Engineer: The target is a DUF6265 domain-containing protein from Gemmatimonas.

Target sequence: MRPLAAQPPAALPSDPVRLQWLAGCWAQRAPGRLIEEQWMVPQGGVMIGMSRTVVRDTARSWEFLRIAKTGDRLAYIATPSGQAETTFPLVALSDTLVTFENPQHDFPQRISYRRIRSDSVVATISGTVNGRARASSFPMVRSRCVGA

Starting minibinder: QKPYSRWQITQFNFILLDKLEEAQSGKAPNIAQVRKNREAFRQQYLEALPPSASDSDSDSDSDFSFGFGGSVRKVRLKKTPATKELLAEIKKD

A model of the two together, with the target as the first chain:
Amino acid sequence: MRPLAAQPPAALPSDPVRLQWLAGCWAQRAPGRLIEEQWMVPQGGVMIGMSRTVVRDTARSWEFLRIAKTGDRLAYIATPSGQAETTFPLVALSDTLVTFENPQHDFPQRISYRRIRSDSVVATISGTVNGRARASSFPMVRSRCVGA
Amino acid sequence: QKPYSRWQITQFNFILLDKLEEAQSGKAPNIAQVRKNREAFRQQYLEALPPSASDSDSDSDSDFSFGFGGSVRKVRLKKTPATKELLAEIKKD
Repeated sequence: MRPLAAQPPAALPSDPVRLQWLAGCWAQRAPGRLIEEQWMVPQGGVMIGMSRTVVRDTARSWEFLRIAKTGDRLAYIATPSGQAETTFPLVALSDTLVTFENPQHDFPQRISYRRIRSDSVVATISGTVNGRARASSFPMVRSRCVGA
Repeated sequence: QKPYSRWQITQFNFILLDKLEEAQSGKAPNIAQVRKNREAFRQQYLEALPPSASDSDSDSDSDFSFGFGGSVRKVRLKKTPATKELLAEIKKD
């Protein structure tokens, strides 16, 4: 088959194989704050991940994550610490950006990952808080999966 | 029962900053939202203090550092009557 000269019809994928660049271990280190996130390579139609935020030697939050088919589309499915599982369907995908949205969620309504380089990524959560558009970005660099 | 998600922490940080801006501008803050979620706002306040600081009252302005992902926003908190009222509500048991 051949690449199309114009962009193909916009059927969004239902498996995570194009997100292999997100696989591996990622960290952000700042004074008094450590953010860690891990993703297994896509296998069997699912990509499994987890994250942890440490503030002043105490784990303040964690998330259990997967990117998997929900209905006819890929979705980001998260069980954050202290919250019920929430699903964000895929709304956009390119070679360097993946975006998931749930307009009915309180905050965030949008979660995205942007690949900057092979060893750096930016996760962004965004939505409306008190009627104002708000976004928070979490730049991370690739790290070793020590003790894994 | 204390664990909050990164999503909740981020949301509460934005709300706390909004309340501090209102109080410093001379507007009476709507403290009902703070009262409803006091423990969460107390944790954000404590995390915003400099590592070596205590949360004791003082006459001088205080510098706070709020983390938003990979950046830190430094906020100078003026000790006005409105900001003192807001902080007192956050610190209540």

Analyst: All structures and binding outcomes here are computed predictions, not measurements.

Engineer: Does P3I render the binder less effective at binding the target?

Analyst: No, it is predicted to be about equally effective. In the binder's opening loop, isoleucine rests against target Trp62 much as proline does, so either nonpolar side chain seems to serve. The starting design remains the reference, our best so far.

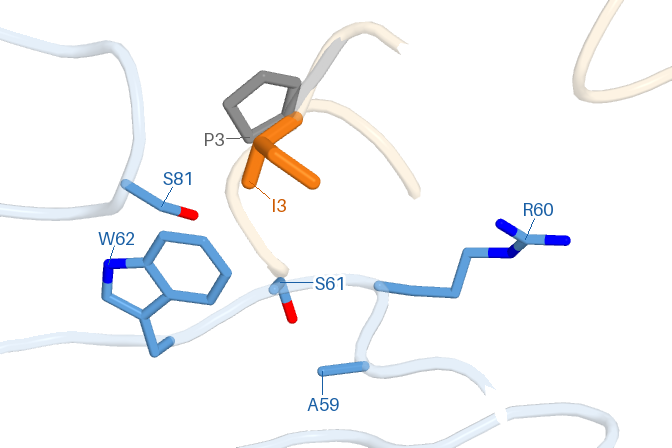
P3I near target Trp62 and Ser81, with the old side chain gray, the new one orange and target residues blue. Throughout, dashed lines are the polar contacts of just the one model drawn; the text goes by what most predictions agree on, which may be fewer bonds.

Engineer: Is Q8L+G69I something I'd regret ordering, binding-wise?

Analyst: Probably; predicted binding is far worse, with no reliable bound arrangement. In the reference, binder Gln8 in the first helix lies against target Gln83, and the backbone of loop residue Gly69 hydrogen-bonds to target Ser136. Leucine removes a polar group and isoleucine restricts a flexible backbone; either could be responsible.

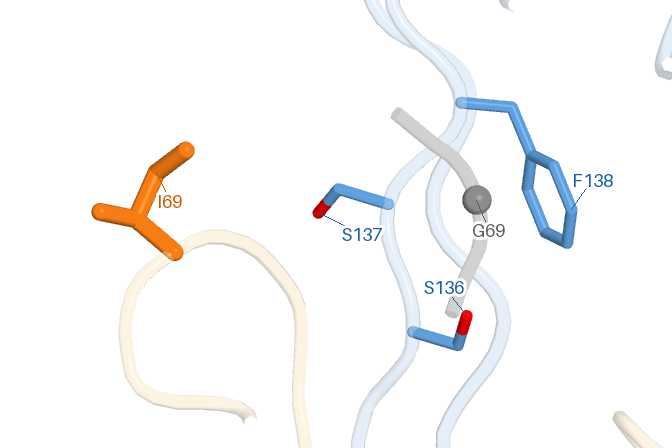
G69I overlaid on the reference pose, near target Ser136, Ser137 and Phe138.

Engineer: Say whether Q8N+E21Y raises binding.

Analyst: It doesn't; it lowers predicted binding sharply, and the mutant's placement is uncertain. Asparagine may be too short to reach target Gln83, while tyrosine removes a negative charge from the binder's first helix near target Arg132. Their effects can't be separated.

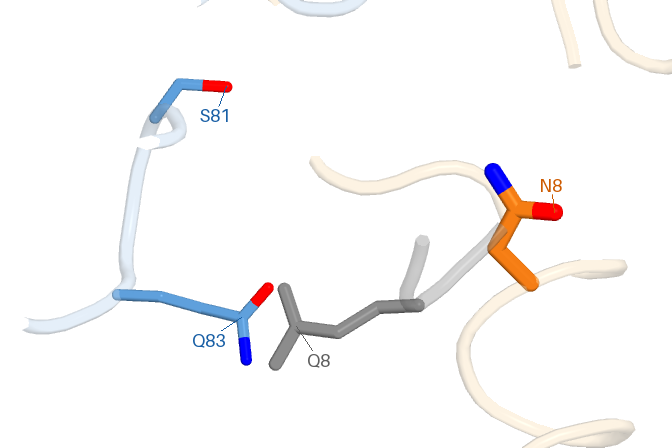
Q8N overlaid on the reference pose, near target Ser81 and Gln83.

Engineer: Does P3Q+P51K make the binder less effective?

Analyst: No, it is modelled as about equally effective. Glutamine still lies against target Trp62, suggesting that this contact tolerates a polar side chain. Binder Pro51, in a loop, only grazes target Arg56, and lysine finds no lasting partner. We keep the reference.

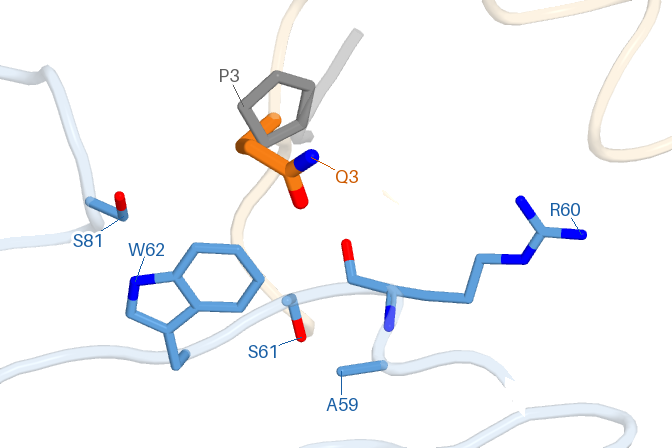
P3Q near target Ser61, Trp62 and Ser81.

Engineer: Would I regret ordering Q11H+E47Q?

Analyst: Probably; computed binding gets worse. Histidine in the binder's first helix still sits against target Phe107 and Val129, but loses glutamine's hydrogen bond to target Asp106. In the third helix, neutralizing binder Glu47 trades a salt bridge with target Arg60 for contact with target Val55. The opening loop also loses hydrogen bonds, so several losses may contribute.

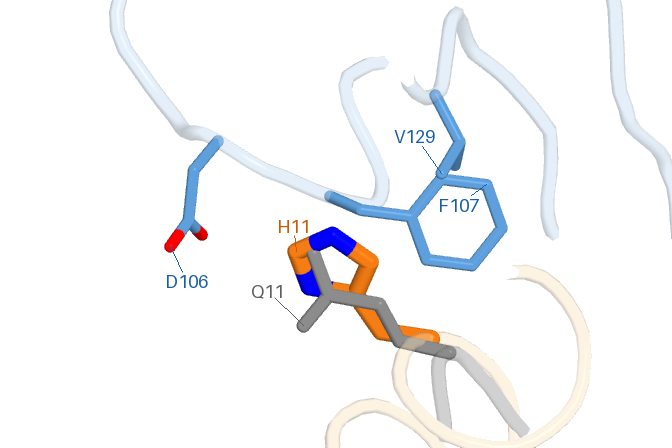
Q11H near target Asp106, Phe107 and Val129.

Engineer: Say whether F14V+L49E improves binding.

Analyst: It doesn't; predicted binding falls steeply, with no convincing pose. Binder Phe14, in the first helix, lies across target Arg134 and Ala135, whereas loop residue Leu49 only brushes target Arg56. Losing the broad aromatic ring is the likelier cause, though that is an inference.

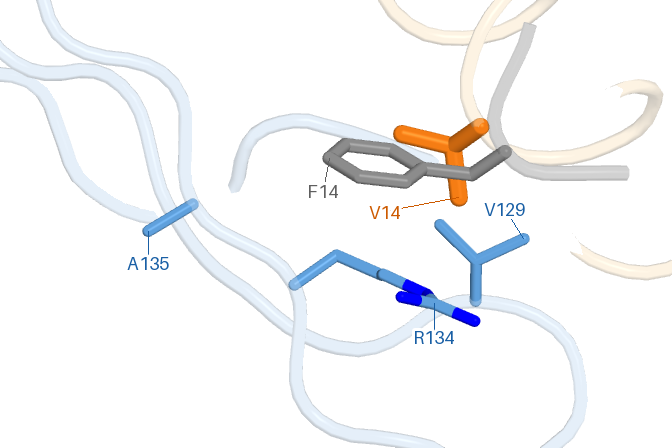
F14V near target Val129, Arg134 and Ala135.

Engineer: Does L46A+E47Q render the binder less effective?

Analyst: Yes, it is predicted to be less effective. Binder position 46, in the third helix, hardly reaches target Arg56 with either side chain. Binder Gln47 again meets target Val55 but gives up the salt bridge to target Arg60. A second decline sharing E47Q suggests that the charge matters, without isolating it.

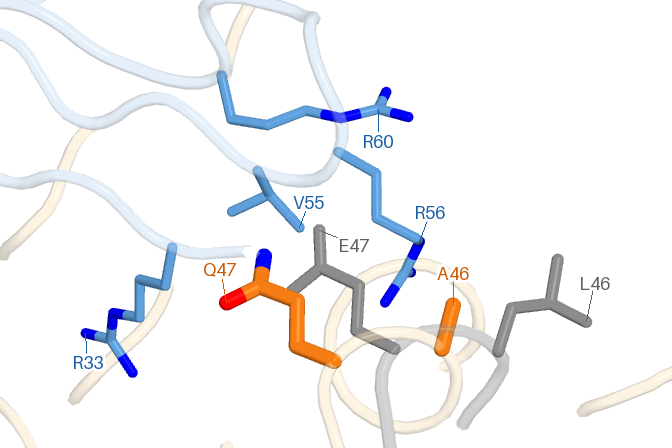
L46A+E47Q near target Arg33, Val55, Arg56 and Arg60.

Engineer: Is Q43H an order I'd regret?

Analyst: Not really; modelled binding is essentially unchanged. Glutamine in the binder's third helix only skims target Arg60, while histidine rests against it and forms a hydrogen bond. An added contact need not bring a predicted gain, and the reference stays.

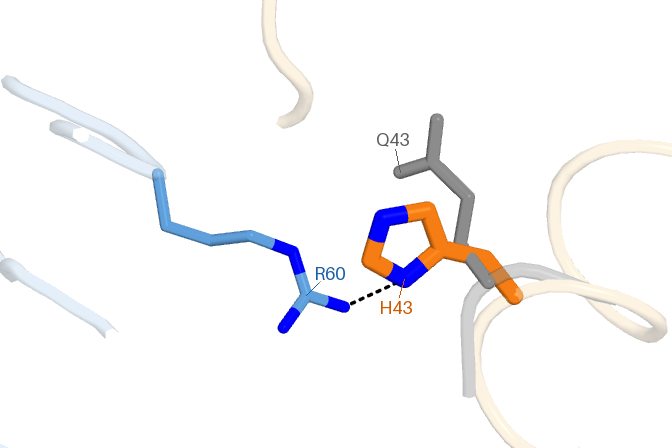
Q43H beside target Arg60.

Engineer: Say whether Q8A+F68H raises binding.

Analyst: It doesn't; predicted binding is much lower, and no dependable pose emerges. Alanine removes most of the side chain that meets target Gln83. Binder Phe68, in the first strand, has only marginal contact with target Ser136 and Ser137, but might support the binder's fold. Every mutant replacing binder Gln8 has fared badly, though always with a second substitution.

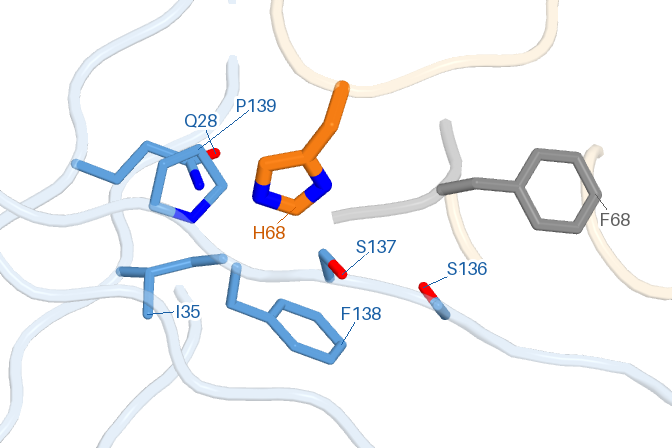
F68H overlaid on the reference pose, near target Ile35, Ser136, Ser137 and Phe138.

Engineer: Does P3I+G67S leave the binder less effective?

Analyst: No, it is predicted to be more effective, and becomes the reference. Binder Ile3 keeps the contact with target Trp62, and position 67 in the first strand stays just within reach of target Arg33. Since P3I alone is neutral, the gain points to G67S or the combination. Serine may steady the strand better than glycine. Binder Glu21 also gains a salt bridge to target Arg132.

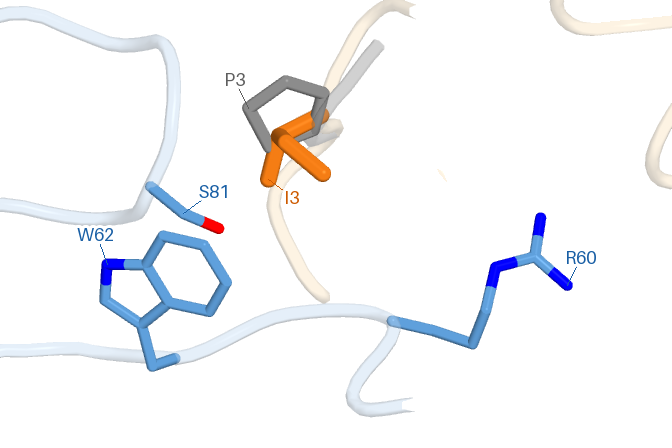
P3I near target Arg60, Trp62 and Ser81.

Engineer: Would I regret ordering W7S?

Analyst: No, it improves predicted binding, and we carry it forward. Binder Trp7, in the first helix, contacts a broad patch including target Phe88, His105, Pro108, Ile111 and Ile125; serine retains only Pro108. The opening loop rearranges: binder Tyr4 and Ser5 lose hydrogen bonds, while Ile3 gains contact with target Ser61 and Ser81 and a backbone hydrogen bond to target Gln83. Perhaps the bulky ring keeps this segment from seating well.

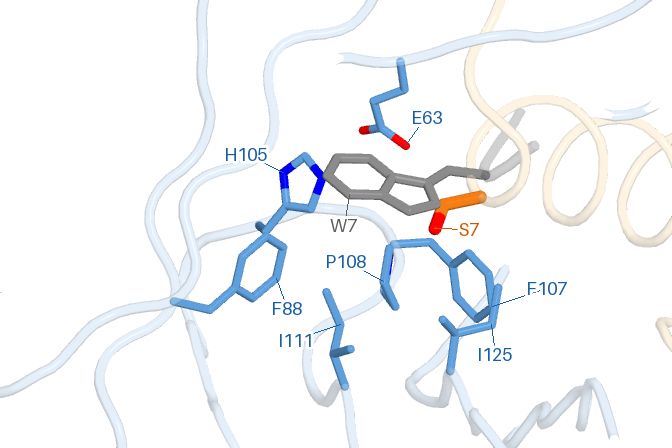
W7S near target Phe88, His105, Pro108, Ile111 and Ile125.

Engineer: Say whether R6S+E47Q strengthens binding.

Analyst: It doesn't; computed binding drops a long way. In the binder's first helix, serine keeps arginine's backbone hydrogen bond to target Ser61 and its contact with target Phe138, but loses the salt bridge to target Glu37. Binder Gln47 touches target Arg60 without pairing charges. Both losses plausibly contribute.

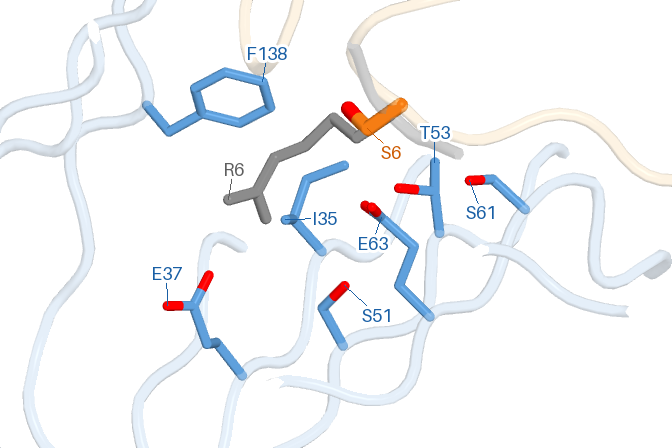
R6S near target Glu37, Ser61 and Phe138.

Engineer: Does I3P+Q43E render the binder less effective?

Analyst: Yes, less effective in the prediction. Restoring proline keeps contact with target Trp62 and Ser81 but not Ser61, and binder Arg6 loses its backbone hydrogen bond to that same serine. Binder Glu43 adds a salt bridge to target Arg60, yet the pair still falls behind. Isoleucine may matter more now that the loop has shifted.

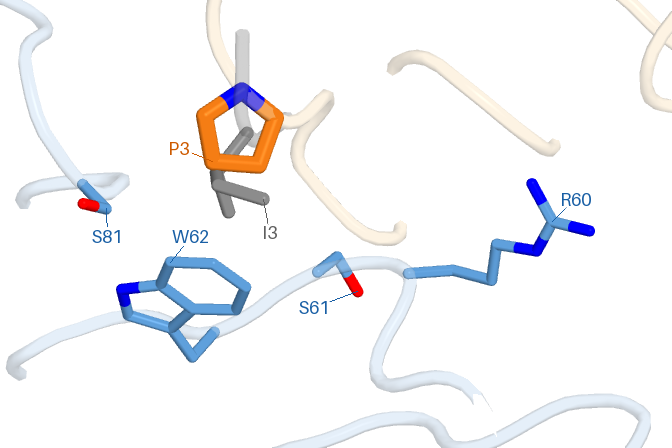
I3P near target Ser61, Trp62 and Ser81.

Engineer: Is R6A+E47W something I'd regret ordering?

Analyst: Probably; predicted binding gets far worse. Alanine keeps the backbone hydrogen bond to target Ser61 but loses target Glu37 and Phe138. Tryptophan, despite its size, only grazes target Val55 and Arg60. Again, the loss of both salt bridges is a likely reason.

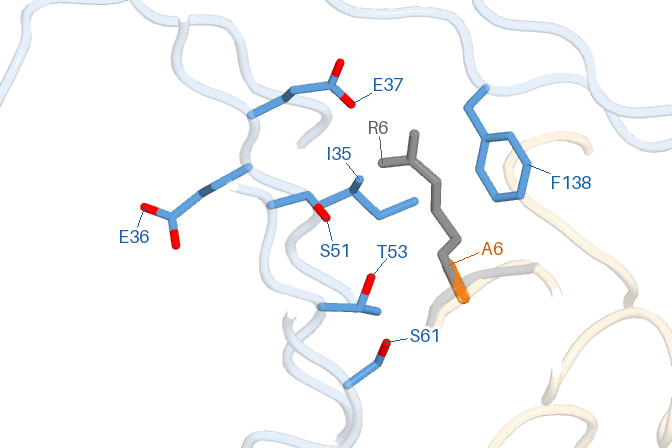
R6A near target Glu37, Ser61 and Phe138.

Engineer: Say whether I31L+S62I raises binding.

Analyst: It does, according to the prediction, and this mutant becomes the reference. Binder position 31 is in the second helix and position 62 in the first strand. Neither touches the target consistently, before or after, so the contacts don't explain the gain.

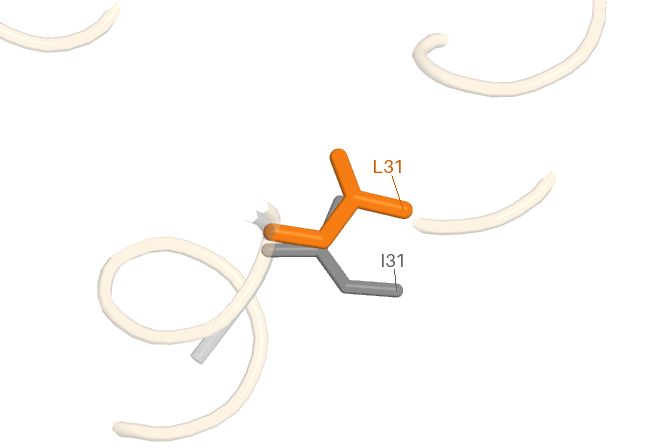
I31L, with no target residue close enough to be drawn.

Engineer: Does R6F+Q11K make the binder less effective?

Analyst: Yes, it is modelled as much less effective. Phenylalanine nestles against target Ile35, Thr53, Ile125 and Phe138, but cannot pair with target Glu37. Lysine keeps glutamine's contact with target Phe107, and adds contact with target Val129 and a salt bridge to target Asp106. These gains apparently don't compensate for losing arginine, although lysine could itself be harmful.

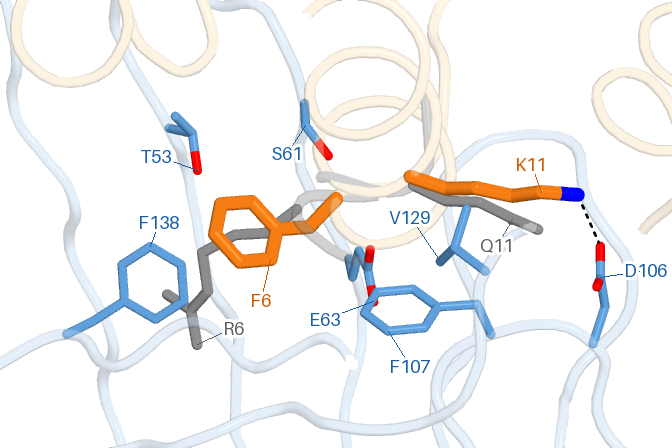
R6F+Q11K near target Thr53, Asp106, Phe107, Val129 and Phe138.

Engineer: Would I regret ordering K2M+Q11E?

Analyst: Probably; predicted binding is far worse, with no trustworthy placement. In the reference, binder Lys2 in the opening loop leans on target Gln83, and binder Gln11 on target Phe107. Methionine removes a positive charge, and glutamate could be repelled by nearby target Asp106. Neither can be blamed alone.

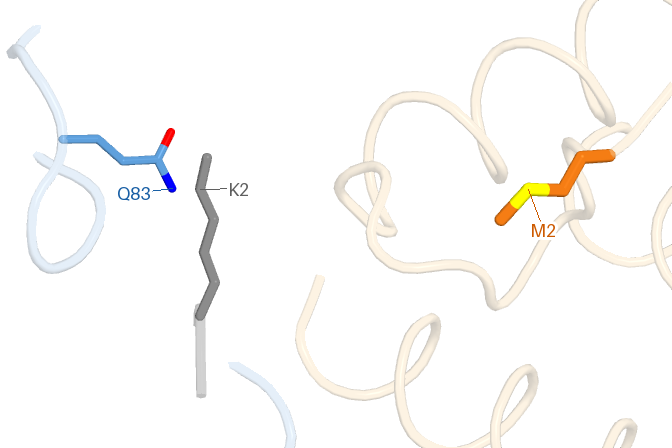
K2M overlaid on the reference pose, beside target Gln83.

Engineer: Which design comes out best overall?

Analyst: The one carrying P3I+W7S+I31L+S62I+G67S. Its predicted binding is far better than the starting design's, and its interface is modelled with confidence.

Final sequence: QKIYSRSQITQFNFILLDKLEEAQSGKAPNLAQVRKNREAFRQQYLEALPPSASDSDSDSDIDFSFSFGGSVRKVRLKKTPATKELLAEIKKD

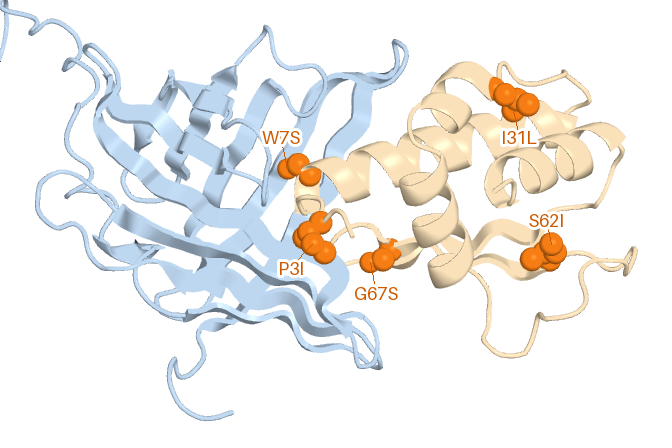
The final complex, with the target pale blue, the binder pale orange and side chains that differ from the start as orange spheres.

Engineer: What does this target want from a binder?

Analyst: The predictions favor a first helix with both charged and nonpolar contacts. Binder Arg6 pairs with target Glu37, and binder Asp18 and Glu21 meet the positive patch of target Arg132 and Arg134. Between them, binder Thr10, Phe14 and Ile15 cover target Phe107, Ile125 and Val129. Position 7 does better with a small serine than with tryptophan, and neutral glutamines appear to suit positions 8 and 11.

Around that helix, they favor binder Ile3 against target Ser61 and Trp62, an acidic position 47 facing target Arg60, and binder Ser67, which hydrogen-bonds to target Arg33 in the final model. Binder Gly69 and Gly70 make backbone hydrogen bonds to target Ser136 and Ser137. Binder Leu31 and Ile62 are worth keeping together, despite lying off the interface.

The predictions argue against removing the charges at binder positions 6 and 47, shrinking Phe14, adding bulk at Gly69 or replacing Gln8 and Gln11, though each warning rests on paired substitutions. Extra contacts alone are a poor guide to predicted binding here.